The target is the tail terminator protein: MTDNGFPDALEKVIGALNTALPLAYVGDELPPQTALENRLPIVLVQDVPGGSRAVPWQAGGGPLIDVFAADFYILGRNREQSREYAARTRGILFSLVYRDDIEIKKVIEVSAFSRATDFNPRVKREHGEYHFHIGRDTA

The starting antibody Fv, with its heavy chain (HC) and light chain (LC) each numbered sequentially, is: VH: EVQLVESGAEVKKPGSSVKVSCKASGGTFSNYAISWVRQAPGQGLEWMGRIVPETGIARYAQKFQGRVTITADESTSTAYMELSSLRSEDTAVYYCARDLEPGKPYAMAYWGQGTTVTVSS VL: QSALTQPASVSGSLGQSVTISCTGTSSDPVRENTVSWYQQHPGKAPNLMIYDTNRPSGVSNRFSGSKSGNTASLTISGLQAEDEADYYCSSLDLNNRSVFGGGTKLTVL

The predicted pose of the binder on its target:
Amino acid sequence: MTDNGFPDALEKVIGALNTALPLAYVGDELPPQTALENRLPIVLVQDVPGGSRAVPWQAGGGPLIDVFAADFYILGRNREQSREYAARTRGILFSLVYRDDIEIKKVIEVSAFSRATDFNPRVKREHGEYHFHIGRDTA
Amino acid sequence: EVQLVESGAEVKKPGSSVKVSCKASGGTFSNYAISWVRQAPGQGLEWMGRIVPETGIARYAQKFQGRVTITADESTSTAYMELSSLRSEDTAVYYCARDLEPGKPYAMAYWGQGTTVTVSS
Amino acid sequence: QSALTQPASVSGSLGQSVTISCTGTSSDPVRENTVSWYQQHPGKAPNLMIYDTNRPSGVSNRFSGSKSGNTASLTISGLQAEDEADYYCSSLDLNNRSVFGGGTKLTVL
């Protein structure tokens, strides 16, 4: 949980992806450049700026649900690997609502994975954006 | 059939703000991204930002960061774009547009009729 | 200046084909599967013609989109008088923001 009172949804999403993708490096930071190609495939999860929001309760304040937005970058050795891991990541993200240990109530696909350019020509990149409704303690 | 209807034309003075509305009908609202795109007279299209109404989270073009606020009201199926600190170069037609399908924000398929905003002293 | 470069104008004769290009920069390259093309007649809102390589329902198969390297292209075959319009490409940038090209005026001779 973060100090701002919202669940640490980023950490929970990364954890779920790590468990489901044991051959991938999953994190919110890239590995050091010297190790980057050896760690492929990589799933990079980054907050969207301004992408966390609480919905106040009626009649007393306090959040009923939280919203969390993240960018997902898949870095692969080739297009086949990046597309494979993009598809697997997508499937895992949509499965999160069925897990009792994760407080995610809904997954919204804002931008499906699509190719993005990497400055390193040996790396093929996919980029998607997903928003999450996350639960908090029920009243 | 999906329709987007924008609010009427506005004449504004420099330094003021304008808020344009975009009411959607004929389909679901909350899970489709709504973009705002403007076009100055004789000029091209310029993307300003995008919101997902269900989450209320918006992403803005860097040029407009700090001056534009995009919001949505699910209960009325209406998106809003507010542009502050108006200048004469903000004179343009302002369009709202909805995605063809969720997950493809690059495919703006349904467009409002455009709202002319004129900024003059 | 626009992050996506289009020729200012192109022309073609009735029944011929024309191709309009859309090229990214090194800092704002074209994202291959996020390119879309819009047709705009004077005084009207833009109309989506192509997204990625797909045509929305109701768009003539005379319109097709392609991409090679950092350049996307719109090809219009069998030119008709009503094809005379402004054409814009669009793509997502690396931060998932949309960018438009500067636009191309198509004249049908």
């Amino acid at each position: 949980m973060t100090d701002n009172g919202f669940p640490d949804a980023l950490e929970k999403v990364i954890g779920a992806l790590n468990t489901a993708l044991p051959l991938a490096y999953v994190g919110d930071e890239l590995p050091p450049q010297t190790a980057l190609e050896n760690r492929l495939p990589i799933v990079l999860v980054q907050d969207v700026p301004g992408g966390s929001r609480a919905v106040p309760w009626q009649a007393g304040g306090g959040p009923l649900i939280d919203v969390f937005a993240a960018d997902f970058y898949i870095l692969g050795r080739n297009r086949e690997q990046s597309r494979e891991y993009a598809a697997r990541t997508r499937g895992i993200l949509f499965s999160l609502v069925y897990r009792d240990d994760i407080e995610i109530k809904k997954v919204i696909e804002v931008s499906a994975f699509s190719r993005a350019t990497d400055f390193n020509p040996r790396v093929k990149r996919e980029h998607g954006e997903y928003h999450f409704h996350i639960g908090r303690d029920t009243a | 059939e999906v329709q987007l209807v924008e609010s009427g034309a506005e004449v504004k003075k420099p330094g003021s703000s304008v808020k344009v509305s975009c009411k959607a009908s004929g389909g679901t609202f909350s899970n489709y991204a709504i973009s705002w795109v403007r076009q100055a007279p004789g000029q091209g299209l310029e993307w300003m930002g995008r919101i997902v109404p269900e989450t209320g989270i918006a992403r803005y073009a860097q040029k407009f960061q700090g001056r534009v606020t995009i919001t949505a009201d699910e209960s009325t199926s209406t998106a809003y774009m507010e542009l502050s600190s108006l200048r004469s170069e903000d004179t343009a037609v302002y369009y709202c547009a909805r995605d063809l399908e969720p997950g493809k924000p690059y495919a703006m398929a349904y467009w409002g009729q455009g709202t002319t905003v004129t900024v003059s002293s | 200046q626009s992050a996506l470069t289009q020729p200012a104008s192109v022309s073609g004769s009735l029944g011929q084909s024309v191709t309009i290009s859309c090229t990214g920069t090194s800092s704002d390259p074209v994202r291959e599967n996020t390119v879309s093309w819009y047709q705009q007649h004077p005084g009207k809102a833009p109309n989506l013609m192509i997204y990625d390589t797909n045509r929305p329902s109701g768009v003539s198969n005379r319109f097709s989109g392609s991409k090679s390297g950092n350049t996307a292209s719109l090809t219009i075959s069998g030119l008709q008088a009503e094809d005379e319009a402004d054409y814009y490409c669009s793509s997502l940038d690396l931060n998932n923001r949309s960018v438009f090209g500067g636009g191309t005026k198509l004249t049908v001779l």

All structures and binding changes described here are a computational model's predictions, not experimental observations.

What does HC E54D do, given that this CDR-H2 glutamate forms a salt bridge with target K106 and rests against K106 and I108? The candidate is far superior by the score and becomes the working design. Aspartate keeps the salt bridge and the I108 contact, and adds a hydrogen bond to target H133. Being one methylene shorter probably places the carboxylate where it can serve both polar partners.

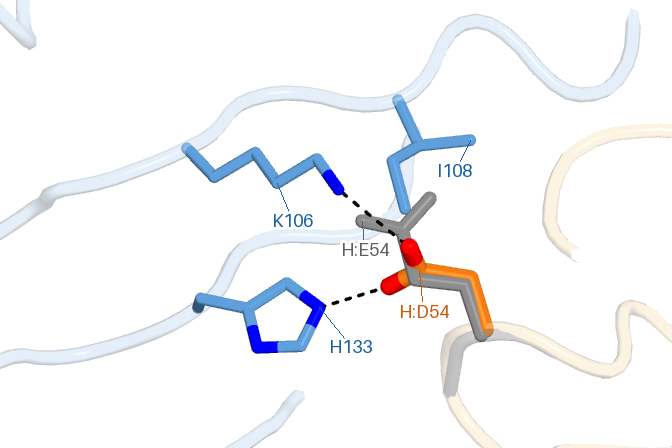
HC E54D is shown with target K106, I108 and H133, with the old side chain gray, the new one orange and target residues blue. Here and below, any dashes link polar atoms that lie close in one sampled model; the text counts only contacts that most of the models share.

In CDR-H3, HC G103 makes backbone hydrogen bonds with target E109 and A112, while LC P29 in CDR-L1 lies against target T117. How do HC G103L and LC P29T fare together? The calculation strongly disfavors them, and both are dropped. Leucine touches target E109 but loses both backbone bonds, and threonine finds no lasting partner. Glycine may permit a close backbone approach that leucine obstructs, though the two swaps are not tested separately.

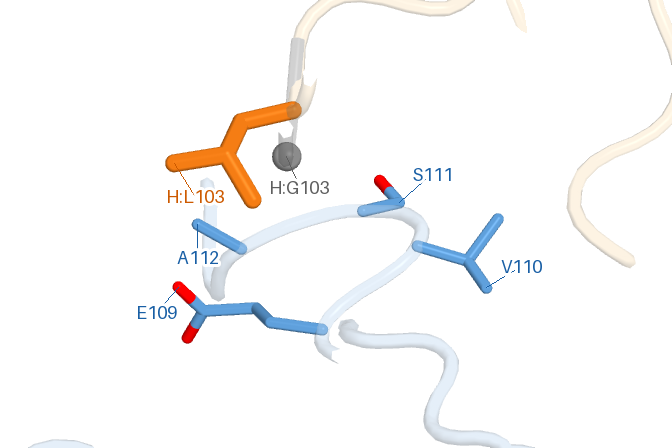
HC G103L is shown with target E109, V110, S111 and A112.

Neither HC A33 in CDR-H1 nor LC D28 in CDR-L1 has a steady target contact. What follows from HC A33V with LC D28G? The pair is expected to enhance affinity, and both swaps join the working design. Valine just grazes target V110, and glycine stays out of contact. Elsewhere, HC R59 settles against target E129, LC R31 gains a hydrogen bond to the target S114 backbone, and LC N96 gains one to target D71, while both LC residues give up a contact with target H127. A subtle resettling of the loops may be responsible, but neither swap can be credited alone.

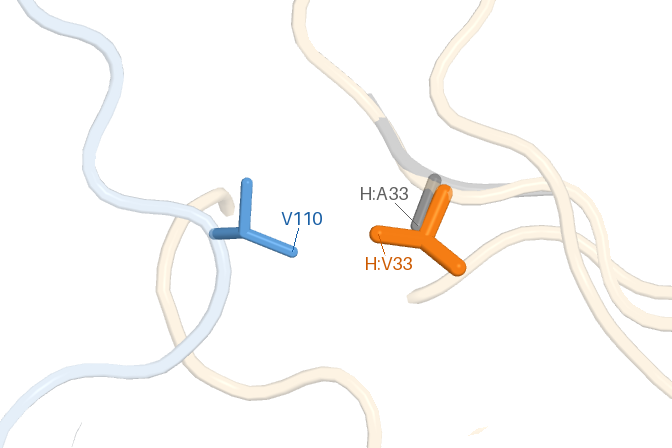
HC A33V is shown beside target V110.

What happens with LC P29F and LC N95R, which replace the proline on target T117 and a CDR-L3 asparagine that brushes target D71 and Y73? This candidate is inferior by the score and is set aside. Neither new side chain holds on to the target. Nearby contacts rearrange, with LC N96 gaining a hydrogen bond to target E129 and LC L94 losing its backbone bond to target H127. The larger residues seem to disturb the loops without contributing contacts of their own.

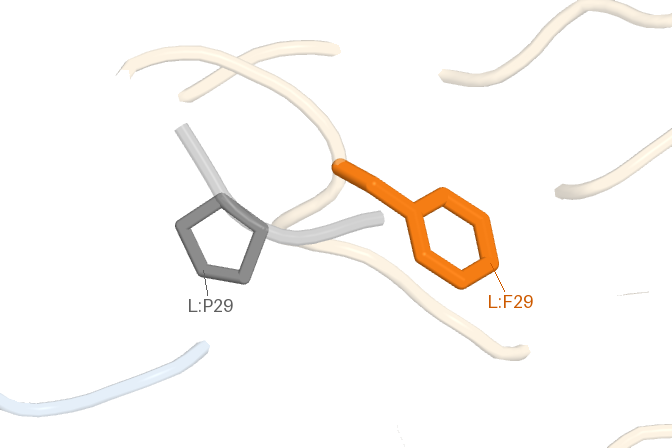
LC P29F is shown with the old binder laid onto the new pose and no target residue close enough to draw.

HC T55 in CDR-H2 sits against target V67, H131 and H133 and hydrogen bonds to H131. How does HC T55M compare? A large reduction in affinity is expected, so threonine stays. Methionine also reaches target I108 and F132, but the H131 hydrogen bond disappears, as does the bond from HC D54 to target H133. Wider nonpolar contact apparently cannot repay the loss of these polar interactions.

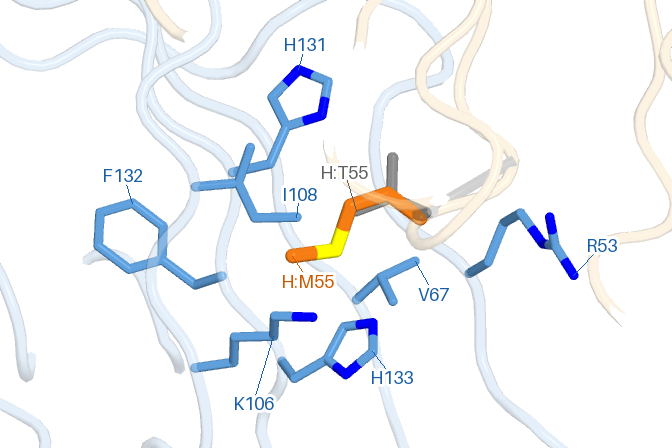
HC T55M is shown among target R53, V67, K106, I108, H131, F132 and H133.

What is the effect of LC D93T, at a CDR-L3 position with no persistent target contact? It is disfavored by the calculation and is not kept. Threonine has no steady partner on the target either, so the contacts do not explain the result.

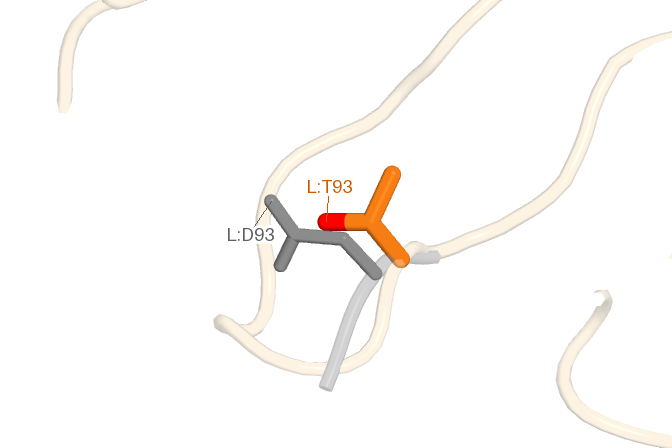
LC D93T is shown with no target residue near enough to draw.

How does HC T55I fare, exchanging the threonine that bonds to target H131 and touches V67 and H133 for another beta-branched residue? It is far inferior by the score, and the working design stands. Isoleucine contacts the same three residues and gains a backbone hydrogen bond to target R53, but it has no hydroxyl for H131. Methionine shares that lack, which suggests that this site needs the hydroxyl, threonine's small size, or both.

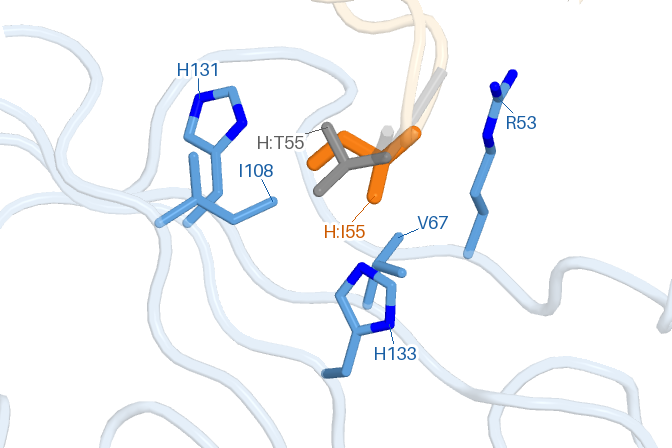
HC T55I is shown with target R53, V67, I108, H131 and H133.

HC V52 in CDR-H2 nestles against target V110 and H131. What does HC V52T change? Predicted affinity is about the same, and valine is retained. Threonine touches the same two residues. Since the two side chains have nearly the same outline, shape may matter more here than strictly nonpolar character.

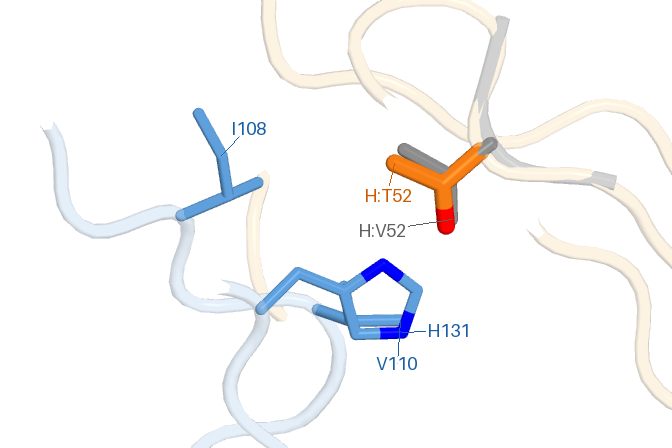
HC V52T is shown with target I108, V110 and H131.

HC N31 in CDR-H1 only skims target K106, whereas HC R50 in CDR-H2 forms a salt bridge with target E129. What comes of HC N31R plus HC R50L? The candidate is strongly disfavored by the calculation and is discarded. The antibody adopts a different pose, with the new arginine against target A87 and the leucine against target Y98. Losing the salt bridge plausibly undermines the original arrangement, although the added arginine could also contribute.

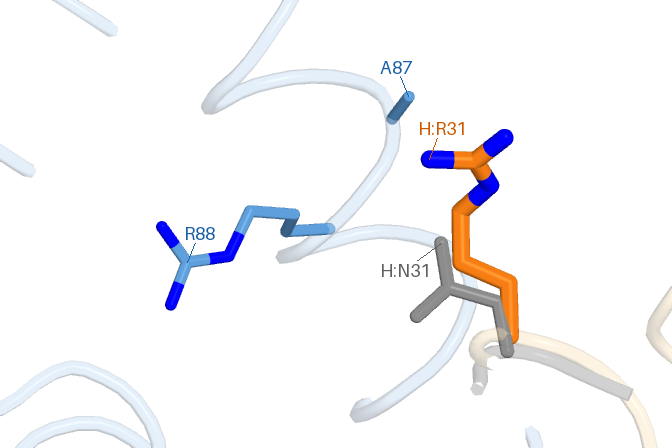
HC N31R is shown with target A87 and R88, the old binder laid onto the new pose.

What about HC R59L with LC N95Y? The CDR-H2 arginine makes salt bridges to target D71 and E129 and leans on V48, while the asparagine has only glancing contact with target D71 and Y73. These swaps are expected to reduce affinity, and neither is carried forward. Leucine and tyrosine both lack steady target contacts. Removing a positive charge from beside two carboxylates is a likely cost, but its share cannot be separated from the tyrosine's.

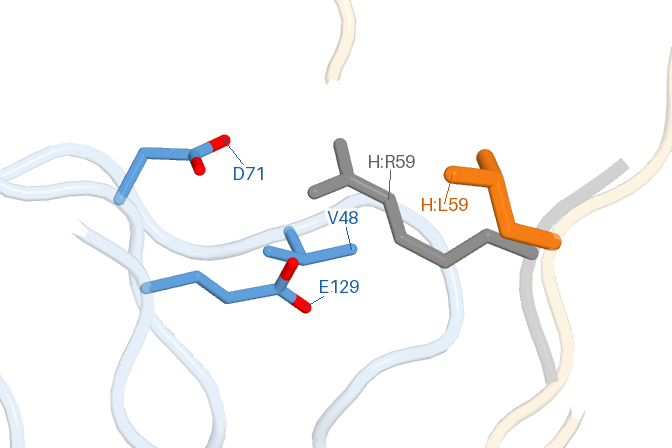
HC R59L is shown with target V48, D71 and E129.

HC D54 engages target K106, I108 and H133, and HC P105 in CDR-H3 rests on target S111. How does a candidate carrying HC D54M and HC P105Y compare? By the score it is inferior, so both swaps are dropped. The pose changes, leaving methionine against target S52 and R53 and tyrosine without a stable partner. The original placement may depend on the acid, the compact proline, or both.

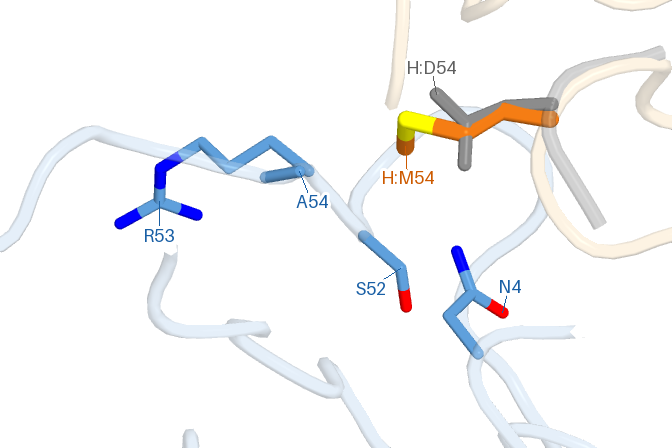
HC D54M is shown with target N4, S52, R53 and A54, the old binder laid onto the new pose.

What results from HC D54E together with LC T34N? The aspartate bonds to target K106 and H133, and the CDR-L1 threonine lightly meets target S114. The calculation disfavors the pair, leaving the working design unchanged. Glutamate keeps its contacts with target K106 and I108 but lacks the H133 bond, and asparagine only grazes target S114 and R115. This fits the earlier preference for aspartate, though the LC swap may play a part.

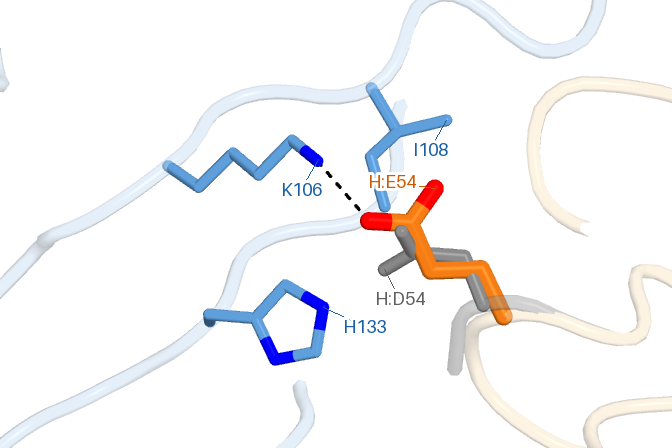
HC D54E is shown with target K106, I108 and H133.

HC I57 in CDR-H2 covers a largely nonpolar patch made of target G51, V67, F68, A69 and H131. What does HC I57W do there? It is expected to reduce affinity and is not adopted. Tryptophan reaches target V48, P49 and G50 but leaves G51 and F68, and HC R59 no longer lies against target V48 and E129. The bulky ring probably gains its new surface at the expense of its neighbors.

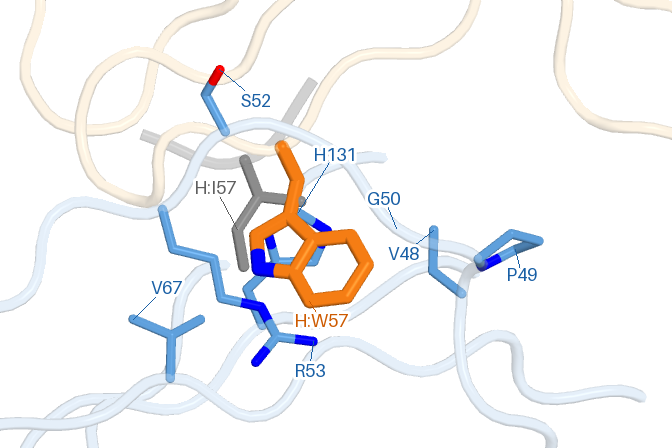
HC I57W is shown with target V48, P49, G50, S52, R53, V67 and H131.

And how does HC I57L fare on that same patch around target V67 and A69? It is about level by the score, so isoleucine remains. Leucine preserves all of isoleucine's contacts and also touches target S52. The patch appears to accept a medium aliphatic side chain with either branching pattern.

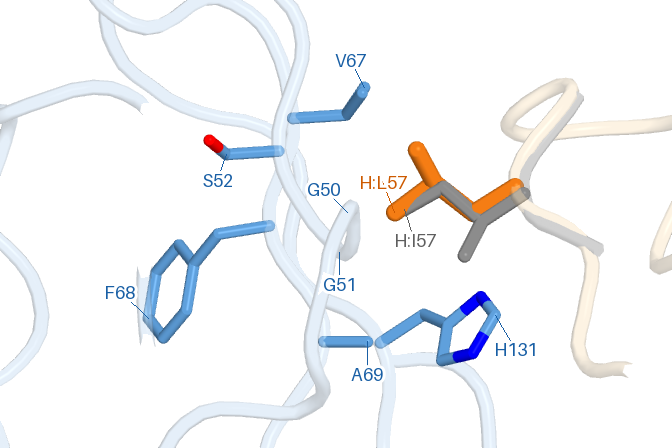
HC I57L is shown with target G50, G51, S52, V67, F68, A69 and H131.

What if HC D54E is paired with LC V30L, changing the aspartate bonded to target K106 and H133 and a CDR-L1 valine at the edge of target T117? The calculation has no clear preference, and the working design is kept. Glutamate again holds target K106 and I108 without the H133 bond, while leucine scarcely meets T117. The contacts do not explain why glutamate is tolerated here. Leucine may compensate, or aspartate's advantage may depend on the surrounding sequence.

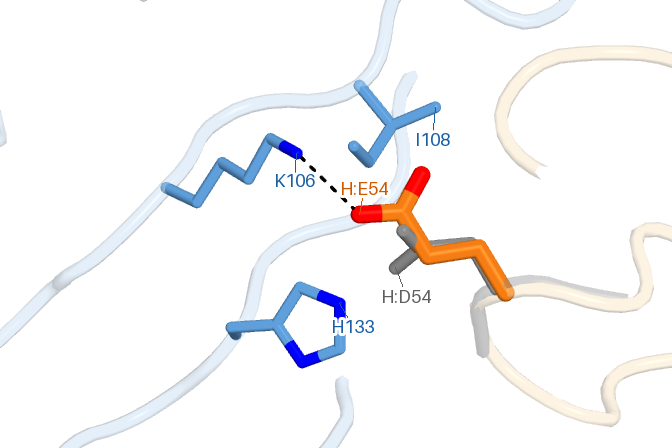
HC D54E is drawn beside target K106, I108 and H133.

HC P102 in CDR-H3 makes only marginal contact with target E109. What is the effect of HC P102N? Affinity is expected to stay much the same, and the swap is not taken up. Asparagine makes the same faint contact, suggesting that the proline ring is not essential at this position.

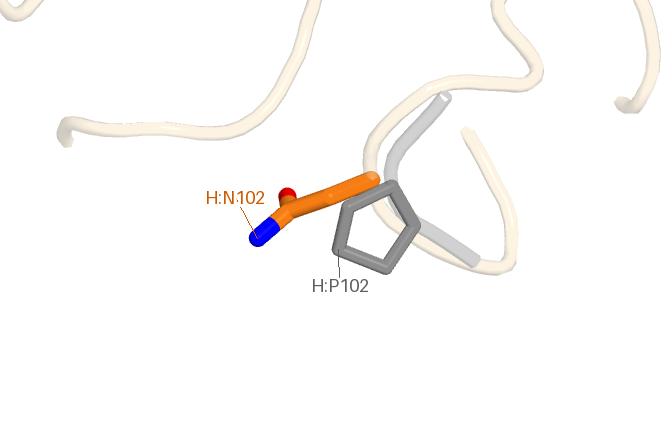
HC P102N is shown with no target residue close enough to draw.

How do LC S26I and LC L92I fare, when the CDR-L1 serine has no steady target partner and the CDR-L3 leucine just reaches target S111? The candidate is disfavored by the calculation and is left behind. Contacts at both positions are unchanged, yet HC T55, I57 and R59 lose their packing against target H133, F68 and E129, respectively. A small shift across the interface is possible, but the cause is unclear.

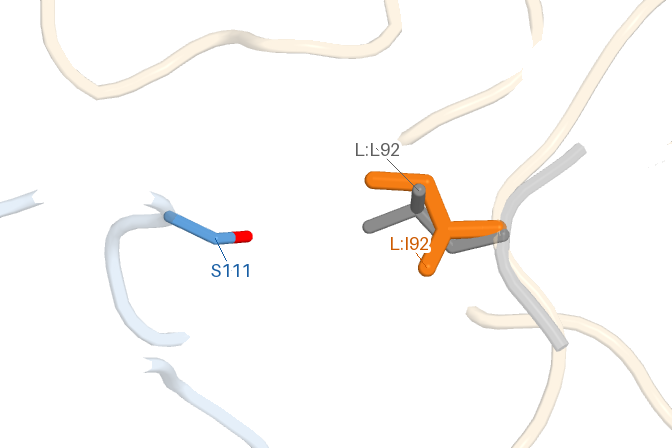
LC L92I is shown beside target S111.

The best design overall carries HC A33V, HC E54D and LC D28G. It is far superior to the start by the score, and its interface is predicted with confidence. Its sequence is: VH: EVQLVESGAEVKKPGSSVKVSCKASGGTFSNYVISWVRQAPGQGLEWMGRIVPDTGIARYAQKFQGRVTITADESTSTAYMELSSLRSEDTAVYYCARDLEPGKPYAMAYWGQGTTVTVSS VL: QSALTQPASVSGSLGQSVTISCTGTSSGPVRENTVSWYQQHPGKAPNLMIYDTNRPSGVSNRFSGSKSGNTASLTISGLQAEDEADYYCSSLDLNNRSVFGGGTKLTVL

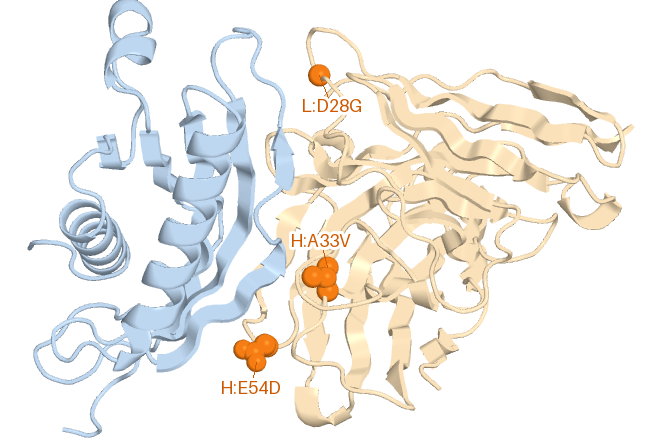
The whole final complex is shown with the target pale blue, the binder pale orange and the side chains that differ from the start as orange spheres.

The predictions favor a binder whose CDR-H2 matches the target's strands in both charge and size. HC 54 is best as an acid facing target K106, with aspartate also reaching H133, although glutamate is tolerated in one combination. HC 55 favors a small threonine that hydrogen bonds to target H131. HC 52 accepts valine or threonine against target V110, and HC 57 accepts isoleucine or leucine over target V67 to A69. Arginines at HC 50 and 59 complement target E129, with the latter also pairing with D71.

Around this core, the favored model has HC G103 bonded to the target A112 backbone, HC P105 on target S111 and LC P29 on target T117. LC R31, L94 and N96 supply hydrogen bonds around target S114, H127 and D71, and LC E32 pairs with target R79 and R115, though none of these four LC positions is varied. HC V33 and LC G28 are favored as a pair despite making little direct contact.

The calculations argue against larger nonpolar residues at HC 55, tryptophan at HC 57 and threonine at LC 93. They also disfavor candidates that replace HC R50, R59, G103 or P105, or LC P29, although that evidence comes only from paired swaps. On this surface, well-placed polar groups and modestly sized side chains are predicted to serve better than added bulk.